Researcher: The target is protein D2 isoform X1 from Bemisia tabaci: MHVLSPWFTCSFGQLTPDEKQKFAKFNIYPGITMLPPLNLLKVSYHYKNVETGNYLQTYEITDAPVFLQWPREIGAYYILFLLGPDIPTQDRPLYKYGQHWVIANIAGNRVDDADVLVEYAGLTHHYLKGPHRMVFLVFKQNYNFTMEFDLPRLTKNLSGNERLNFSIQNFVDTYYLGRPVAANFFQVYTY

The starting nanobody is: DVQLVESGGGVVQPGGSLRLSCVASGYTFRISAMGWYRQAPGKEREKVAHILRNGFTLYADSAKGRFTISRDESKNTVYLQMNSLRPEDTAAYYCRAVDRFTGDAYWGQGTLVTVSS

Predicted starting complex, target first:
């Protein structure tokens, strides 16, 4: 998997007022993160961009995004999450959070050079009929060198049950990750 | 489940030292990280230090250079050595352990540290 960013590397500023409003409307902050993200994460799937709560089709998210971009510091390392809070449904999220992608020790926005702790998975059978949020979070790691994260490694072919019940806030607290440097989100509807 | 018992709190003068201990019992094979939080009267609970399963340590800015976290794996015990104590270190200190499978936190009941002249 390869994410291309150097040719169009831009500093994204802080979230715009409209973006902040959408994060609040969908309860991304403070609902999912306890601290507000600094920047909008730029995310493109092969067929569609993520645009703060827009709907993507299941087939559009089968494979991982082809482009990810966020502001980075030279020498820093980052961890990226794709989480599903609305499992099995948005109104009864008994199994939040689902881990759809976890990539640690990212330098220079190159996903293929990082540690994949949880291999990407699109929508799983655990999502029942209705709307489901899918949330990207990127955190800066607290050191200018790679870290070992004690998170069970999950492959694409493992049962989805191990992906359930992930506690993002406890993880953030344990590894001193602080506020997200970037975030974005979209929705998928399961029929 | 996992139970945590803190000890070693007390009253010390500014500049003094204390060593806190936290003993884990029960299903300790589940523990991936242990650490210390503190809460001063009227303030929110804040991180102090953590030690990860591989031995790596993390410190809050307020603790760097003065506090040292360490672990005795054979005793399922984590220590916090607090040196050069200041009145602002006065707080209840809580041990925290993290479940390696769920990420959930377990908490002790706390041990009181008072730094006063």
């Amino acid at each position: 998997m390869h994410v291309l960013s150097p040719w169009f590397t831009c500093s994204f500023g802080q979230l715009t007022p409209d973006e902040k409003q959408k994060f609040a409307k969908f309860n991304i902050y403070p609902g999912i993160t306890m601290l507000p993200p600094l920047n909008l994460l730029k995310v493109s799937y092969h067929y569609k961009n993520v645009e703060t709560g827009n709907y993507l089709q299941t087939y559009e998210i089968t494979d991982a995004p082809v482009f990810l971009q966020w502001p980075r510091e030279i020498g820093a390392y980052y961890i990226l999450f794709l989480l599903g809070p609305d499992i099995p449904t948005q109104d009864r999220p008994l199994y939040k959070y689902g881990q759809h992608w976890v990539i640690a020790n990212i330098a220079g926005n190159r996903v293929d050079d990082a540690d994949v702790l949880v291999e990407y998975a699109g929508l799983t059978h655990h999502y029942l009929k209705g709307p489901h949020r899918m949330v990207f979070l990127v955190f800066k790691q607290n050191y200018n060198f790679t870290m070992e994260f004690d998170l069970p490694r999950l492959t694409k072919n493992l049962s989805g049950n191990e992906r359930l019940n992930f506690s993002i806030q406890n993880f953030v607290d344990t590894y001193y990750l602080g506020r997200p440097v970037a975030a974005n989100f979209f929705q998928v509807y399961t029929y | 489940d996992v139970q945590l018992v803190e000890s070693g709190g007390g009253v010390v003068q500014p500049g003094g030292s204390l060593r806190l201990s936290c003993v884990a019992s029960g299903y300790t094979f589940r523990i991936s990280a242990m650490g210390w939080y503190r809460q001063a009267p009227g303030k929110e609970r804040e991180k102090v230090a953590h030690i990860l399963r591989n031995g790596f340590t993390l410190y809050a800015d307020s603790a760097k250079g003065r506090f040292t976290i360490s672990r005795d794996e054979s005793k399922n015990t984590v220590y916090l050595q607090m040196n050069s104590l200041r009145p602002e270190d006065t707080a209840a200190y809580y041990c925290r352990a993290v479940d390696r499978f769920t990420g959930d936190a377990y908490w002790g009941q706390g041990t009181l540290v008072t730094v006063s002249s």

Modeller: Every structure and binding effect here is computed, not measured.

Researcher: What does L52R/G103P do to the nanobody?

Modeller: Leu52 in CDR2 rests against target Tyr175, and the backbone of Gly103 in CDR3 hydrogen-bonds to target Asn170. The mutant ranks far lower than the starting parent, with no reliable pose. A buried charge or a backbone constrained by proline could be responsible, but their effects cannot be separated.

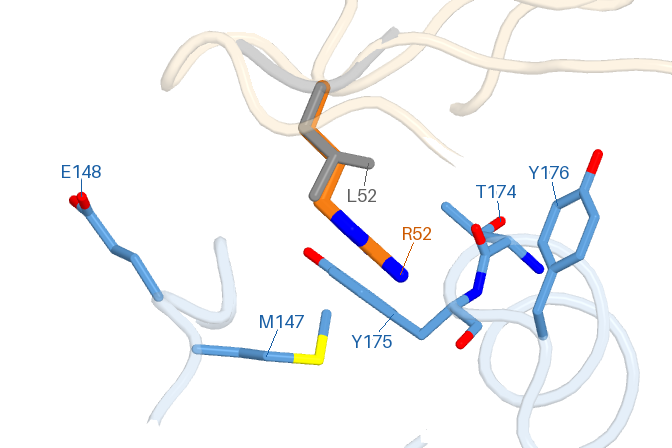
L52R overlaid on the parent's pose near target Met147, Glu148 and Thr174 to Tyr176, with the old side chain gray, the new orange and the target blue. Here and below, any dashes link polar atoms that lie close in one sampled model; the discussion ignores those that don't recur across predictions.

Researcher: What about A33N in CDR1?

Modeller: Ala33 only grazes target Thr174. Predicted affinity decreases sharply, and no convincing complex emerges. There may be too little room for asparagine.

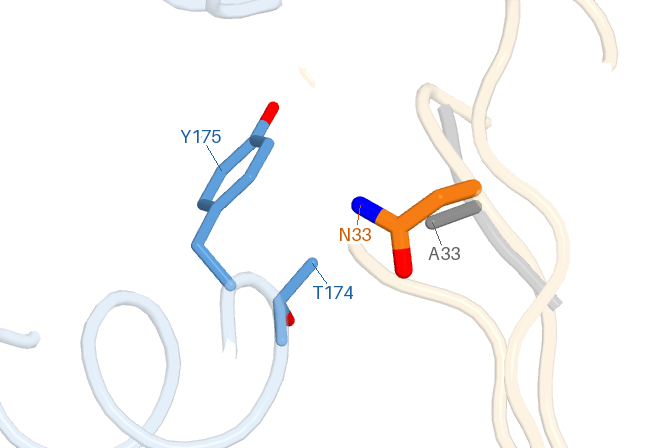
A33N beside target Thr174 and Tyr175.

Researcher: How does G103Q fare?

Modeller: Gly103 offers just its backbone bond to target Asn170. The modelled interaction gets stronger, and this mutant becomes the parent. Glutamine keeps that bond and lies against target Leu151 and Phe166, probably covering hydrophobic surface that glycine cannot reach.

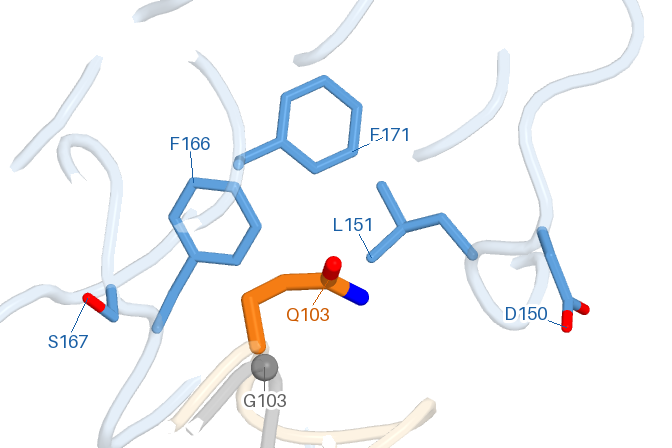
G103Q with target Asp150, Leu151, Phe166, Ser167 and Phe171.

Researcher: And R96Y in CDR3?

Modeller: Arg96 hydrogen-bonds to the target's Thr174 and Asn170 backbone. This mutant ranks far lower. Its placement is uncertain, but tyrosine likely cannot reproduce arginine's flexible reach and multiple hydrogen-bond donors.

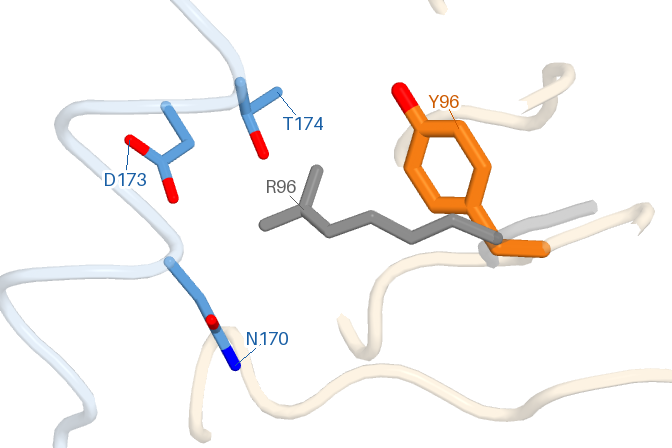
R96Y near target Asn170, Asp173 and Thr174.

Researcher: What happens with H50F in CDR2?

Modeller: His50 both touches and hydrogen-bonds to target Tyr176. The mutation is expected to reduce affinity. Phe50 contacts target Thr174 instead, and binder Leu58 loses target Tyr175. A new salt bridge between binder Arg96 and target Asp173 apparently cannot make up for a ring that lacks histidine's polar nitrogens.

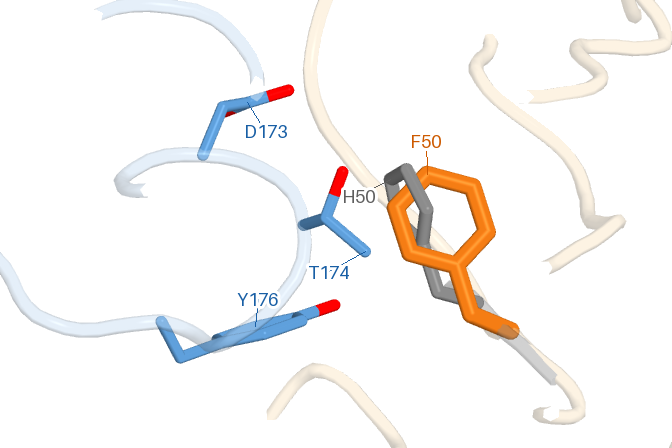
H50F with target Asp173, Thr174 and Tyr176.

Researcher: What does L58G/T102I give?

Modeller: Leu58 in CDR2 nestles against target Tyr143, Tyr175 and Tyr176, while Thr102 in CDR3 skims target Asn165. The modelled interaction gets much weaker, leaving no dependable pose. Removing leucine from those aromatic rings is a plausible cause, though T102I may contribute.

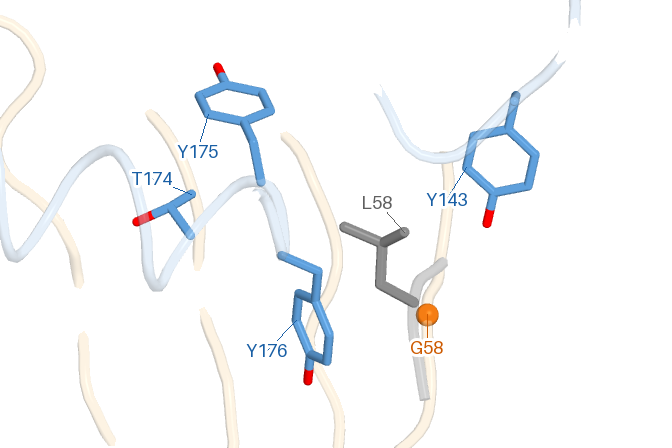
L58G overlaid on the parent's pose, with target Tyr143 and Thr174 to Tyr176.

Researcher: And S32A/F101T?

Modeller: Ser32 in CDR1 contacts target Asp150, and Phe101 in CDR3 leans on target Pro152. Predicted affinity increases, so both mutations join the parent. Ala32 retains its contact, while Thr101 only brushes target Leu151 and Pro152. Binder Asn54 gains packing against target Glu148, and binder Asp104 a hydrogen bond to target Ser167. Smaller side chains may let the loops settle, but neither mutation can be credited alone.

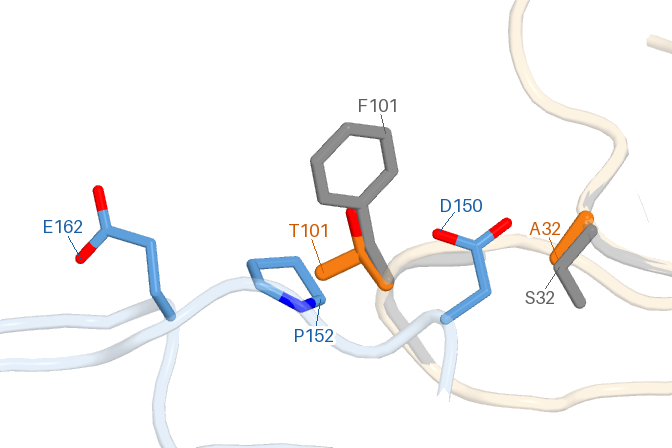
S32A/F101T with target Asp150, Pro152 and Glu162.

Researcher: What is the effect of T102F?

Modeller: Thr102 now sits against target Asn165 and shares a backbone hydrogen bond with target Ser167. The mutant ranks higher and becomes the parent. Phe102 keeps that bond and reaches target Asp150, Leu151, Phe166, Phe171, Thr174 and Tyr175, apparently filling a largely hydrophobic pocket. Binder Gln103 gives up target Leu151 and Phe166, while binder Arg96 and Val98 gain contacts with target Asn170, and the binder's Ala49 backbone bonds to target Tyr176.

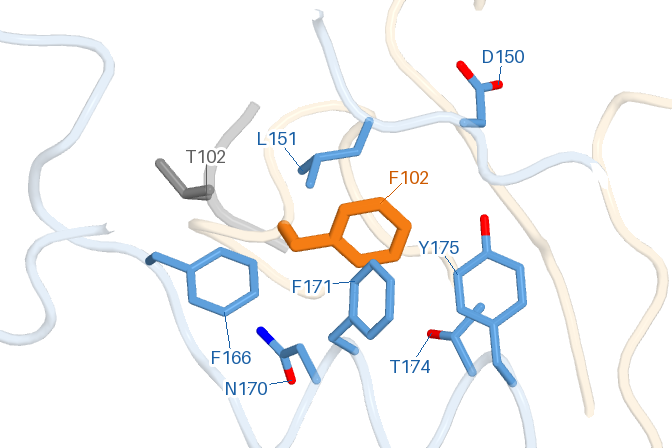
T102F among target Asp150, Leu151, Phe166, Asn170, Phe171, Thr174 and Tyr175.

Researcher: How about L58V?

Modeller: In this parent, Leu58 touches target Tyr143 and Tyr176. A large decrease in predicted affinity follows. Valine retains only Tyr176, and binder Val98 loses target Asn170 and Thr174. The shorter side chain seems unable to span both rings.

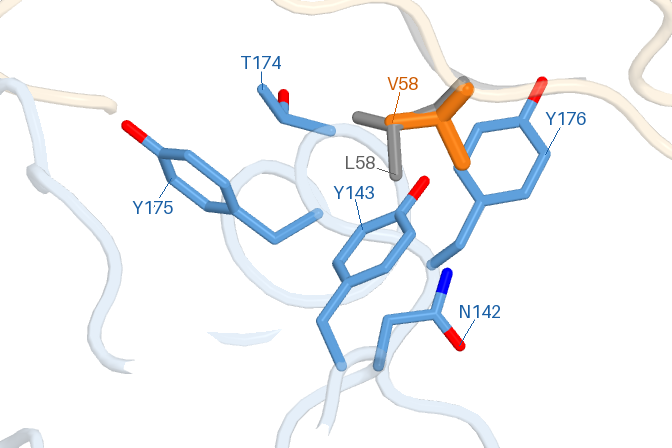
L58V near target Asn142, Tyr143 and Thr174 to Tyr176.

Researcher: Where does L52W land?

Modeller: Leu52 lies against target Tyr175. The mutant ranks far lower, although tryptophan keeps that contact and adds target Thr174. The contacts do not explain this, though crowding is possible.

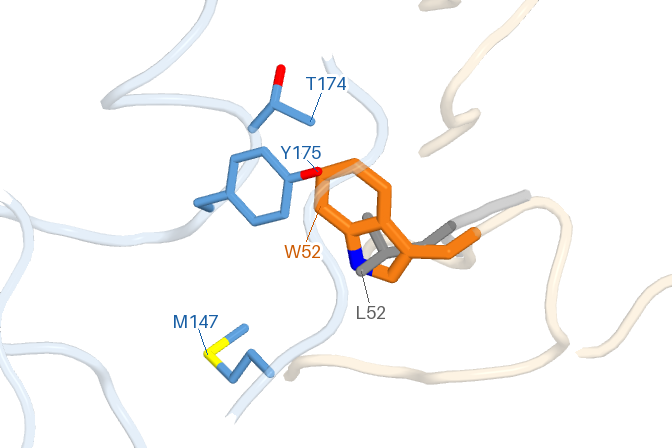
L52W with target Met147, Thr174 and Tyr175.

Researcher: What does F102N change?

Modeller: Phe102 occupies the pocket around target Leu151, Phe166 and Phe171. With asparagine, the modelled interaction gets weaker. Only the backbone bond to target Ser167 survives at this position, and binder Arg96 and Val98 lose contacts too. Binder Gln103 returns to target Leu151 and Phe166, but probably substitutes poorly for a buried ring.

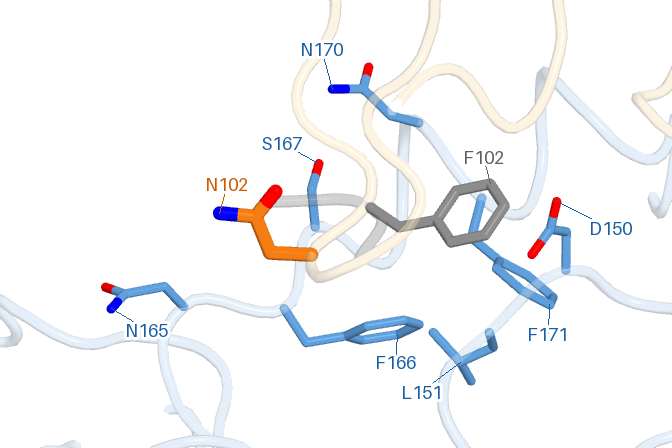
F102N amid target residues including Leu151, Phe166, Ser167 and Phe171.

Researcher: And A33M?

Modeller: Ala33 makes only glancing contact with target Thr174. Methionine is expected to reduce affinity greatly, and yields no trustworthy pose. Since polar asparagine behaves similarly, size looks more important than polarity here.

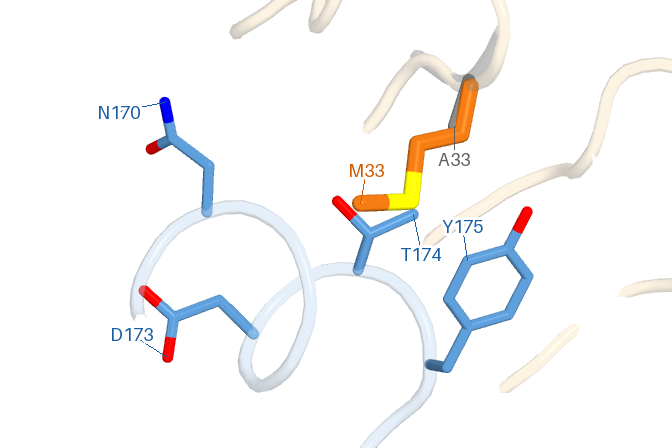
A33M overlaid on the parent's pose, with target Asn170 and Asp173 to Tyr175.

Researcher: What comes of T57E in CDR2?

Modeller: Thr57 scarcely reaches target Tyr143. Predicted affinity is essentially unchanged, so the parent stays. Glutamate's contact is equally marginal, suggesting that this side chain faces solvent.

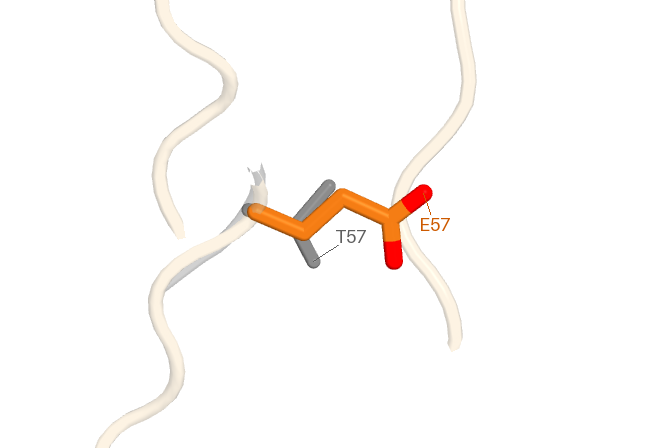
T57E, with no target residue near enough to draw.

Researcher: How does L58Y compare with the parent?

Modeller: Leu58 bridges target Tyr143 and Tyr176. Tyrosine ranks far lower, and the nanobody cannot be placed with confidence. Taken with valine, this suggests a site fitted closely to leucine's size and shape.

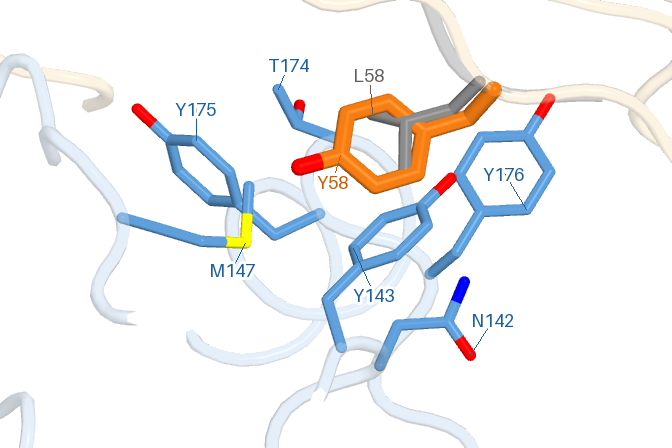
L58Y overlaid on the parent's pose, with target Asn142, Tyr143, Met147 and Thr174 to Tyr176.

Researcher: What about A33S/R96Q?

Modeller: Ala33 grazes target Thr174, while Arg96 hydrogen-bonds to that residue and to target Asn170. Predicted affinity decreases steeply. Gln96 has no lasting contact, binder Val98 loses its packing, and Ser33 brushes target Leu94, suggesting a shifted pose. Glutamine may be too short to replace arginine, but neither mutation is isolated.

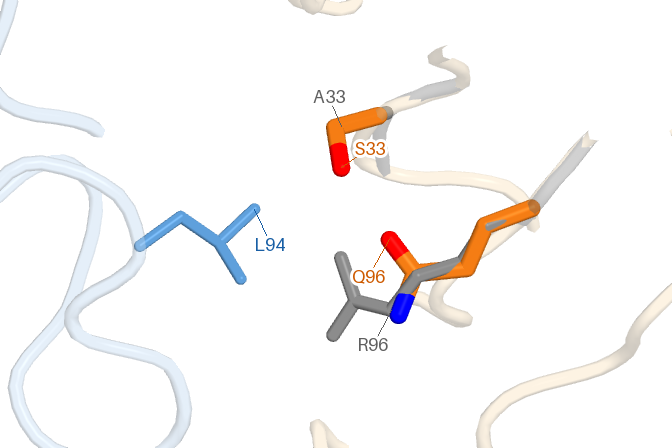
A33S/R96Q near target Leu94, with the parent overlaid on the mutant's pose.

Researcher: And A105I in CDR3?

Modeller: Ala105 lightly touches target Asn170. The modelled interaction gets weaker. Isoleucine presses against Asn170, which loses contact with binder Val98 and a hydrogen bond from binder Arg96. The backbone bond of binder Phe102 switches from target Ser167 to Asn170, and binder Thr57 gains one to target Tyr143. The added bulk seems to disturb a better arrangement.

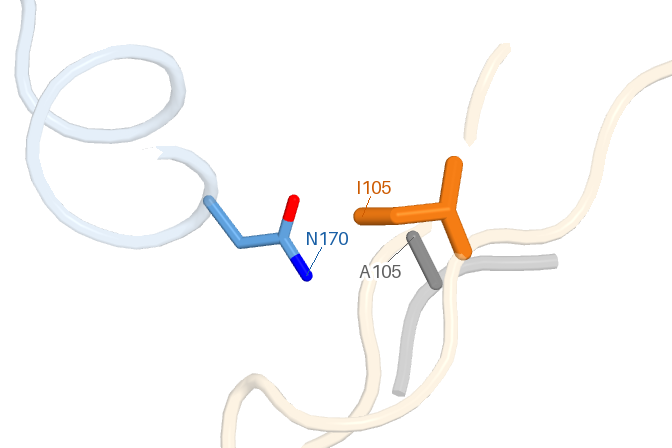
A105I beside target Asn170.

Researcher: What does A33V/V98D do?

Modeller: Ala33 skims target Thr174, and Val98 in CDR3 rests on target Asn170 and Thr174. The mutant ranks far lower, with no credible pose. Crowding at position 33, a buried charge at 98, or both could account for it.

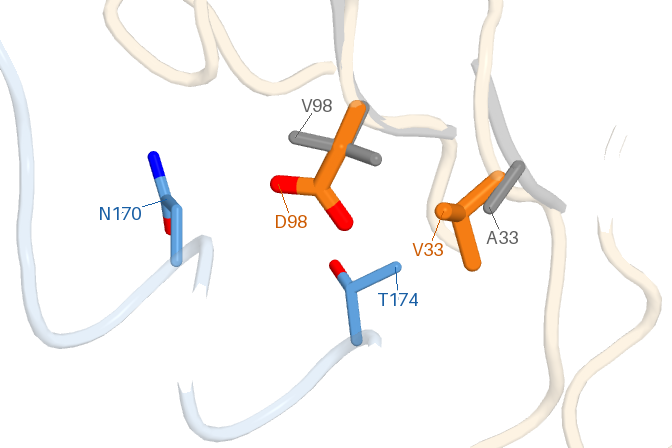
A33V/V98D overlaid on the parent's pose, with target Asn170 and Thr174.

Researcher: Which design is best overall?

Modeller: S32A/F101T/T102F/G103Q ranks far higher than the start and has a confidently predicted interface. Its sequence is: DVQLVESGGGVVQPGGSLRLSCVASGYTFRIAAMGWYRQAPGKEREKVAHILRNGFTLYADSAKGRFTISRDESKNTVYLQMNSLRPEDTAAYYCRAVDRTFQDAYWGQGTLVTVSS

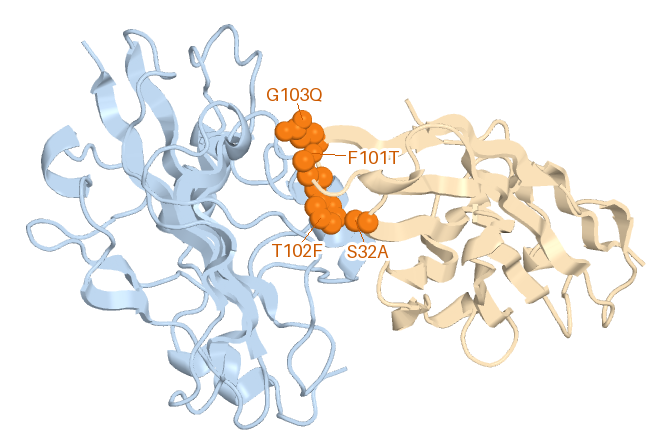
The final complex, with the target pale blue, the nanobody pale orange and the mutated side chains as orange spheres.

Researcher: What does this target want from a binder?

Modeller: The predictions favor phenylalanine at binder position 102, filling the pocket around target Leu151, Phe166 and Phe171. Glutamine is preferred to glycine at 103, at least before that ring arrives. Around the target helix containing Asn170 and Thr174 and the nearby tyrosines, they favor hydrogen-bonding side chains at binder Arg96 and His50, and medium-sized aliphatic ones at Leu52, Leu58 and probably Val98. Binder Lys47 forms a salt bridge with target Asp173, binder Arg53 and Arg100 do so with target Asp150, and binder Phe56 covers target Tyr143, Phe145 and Met147, though no mutant tests these.

On the binder, Ala32 and Thr101 are favored as a pair, and position 57 tolerates glutamate. The predictions argue against enlarging Ala33, Leu52 or Ala105, resizing Leu58, removing the hydrogen bonds of His50 or Arg96, or putting a small polar residue at 102.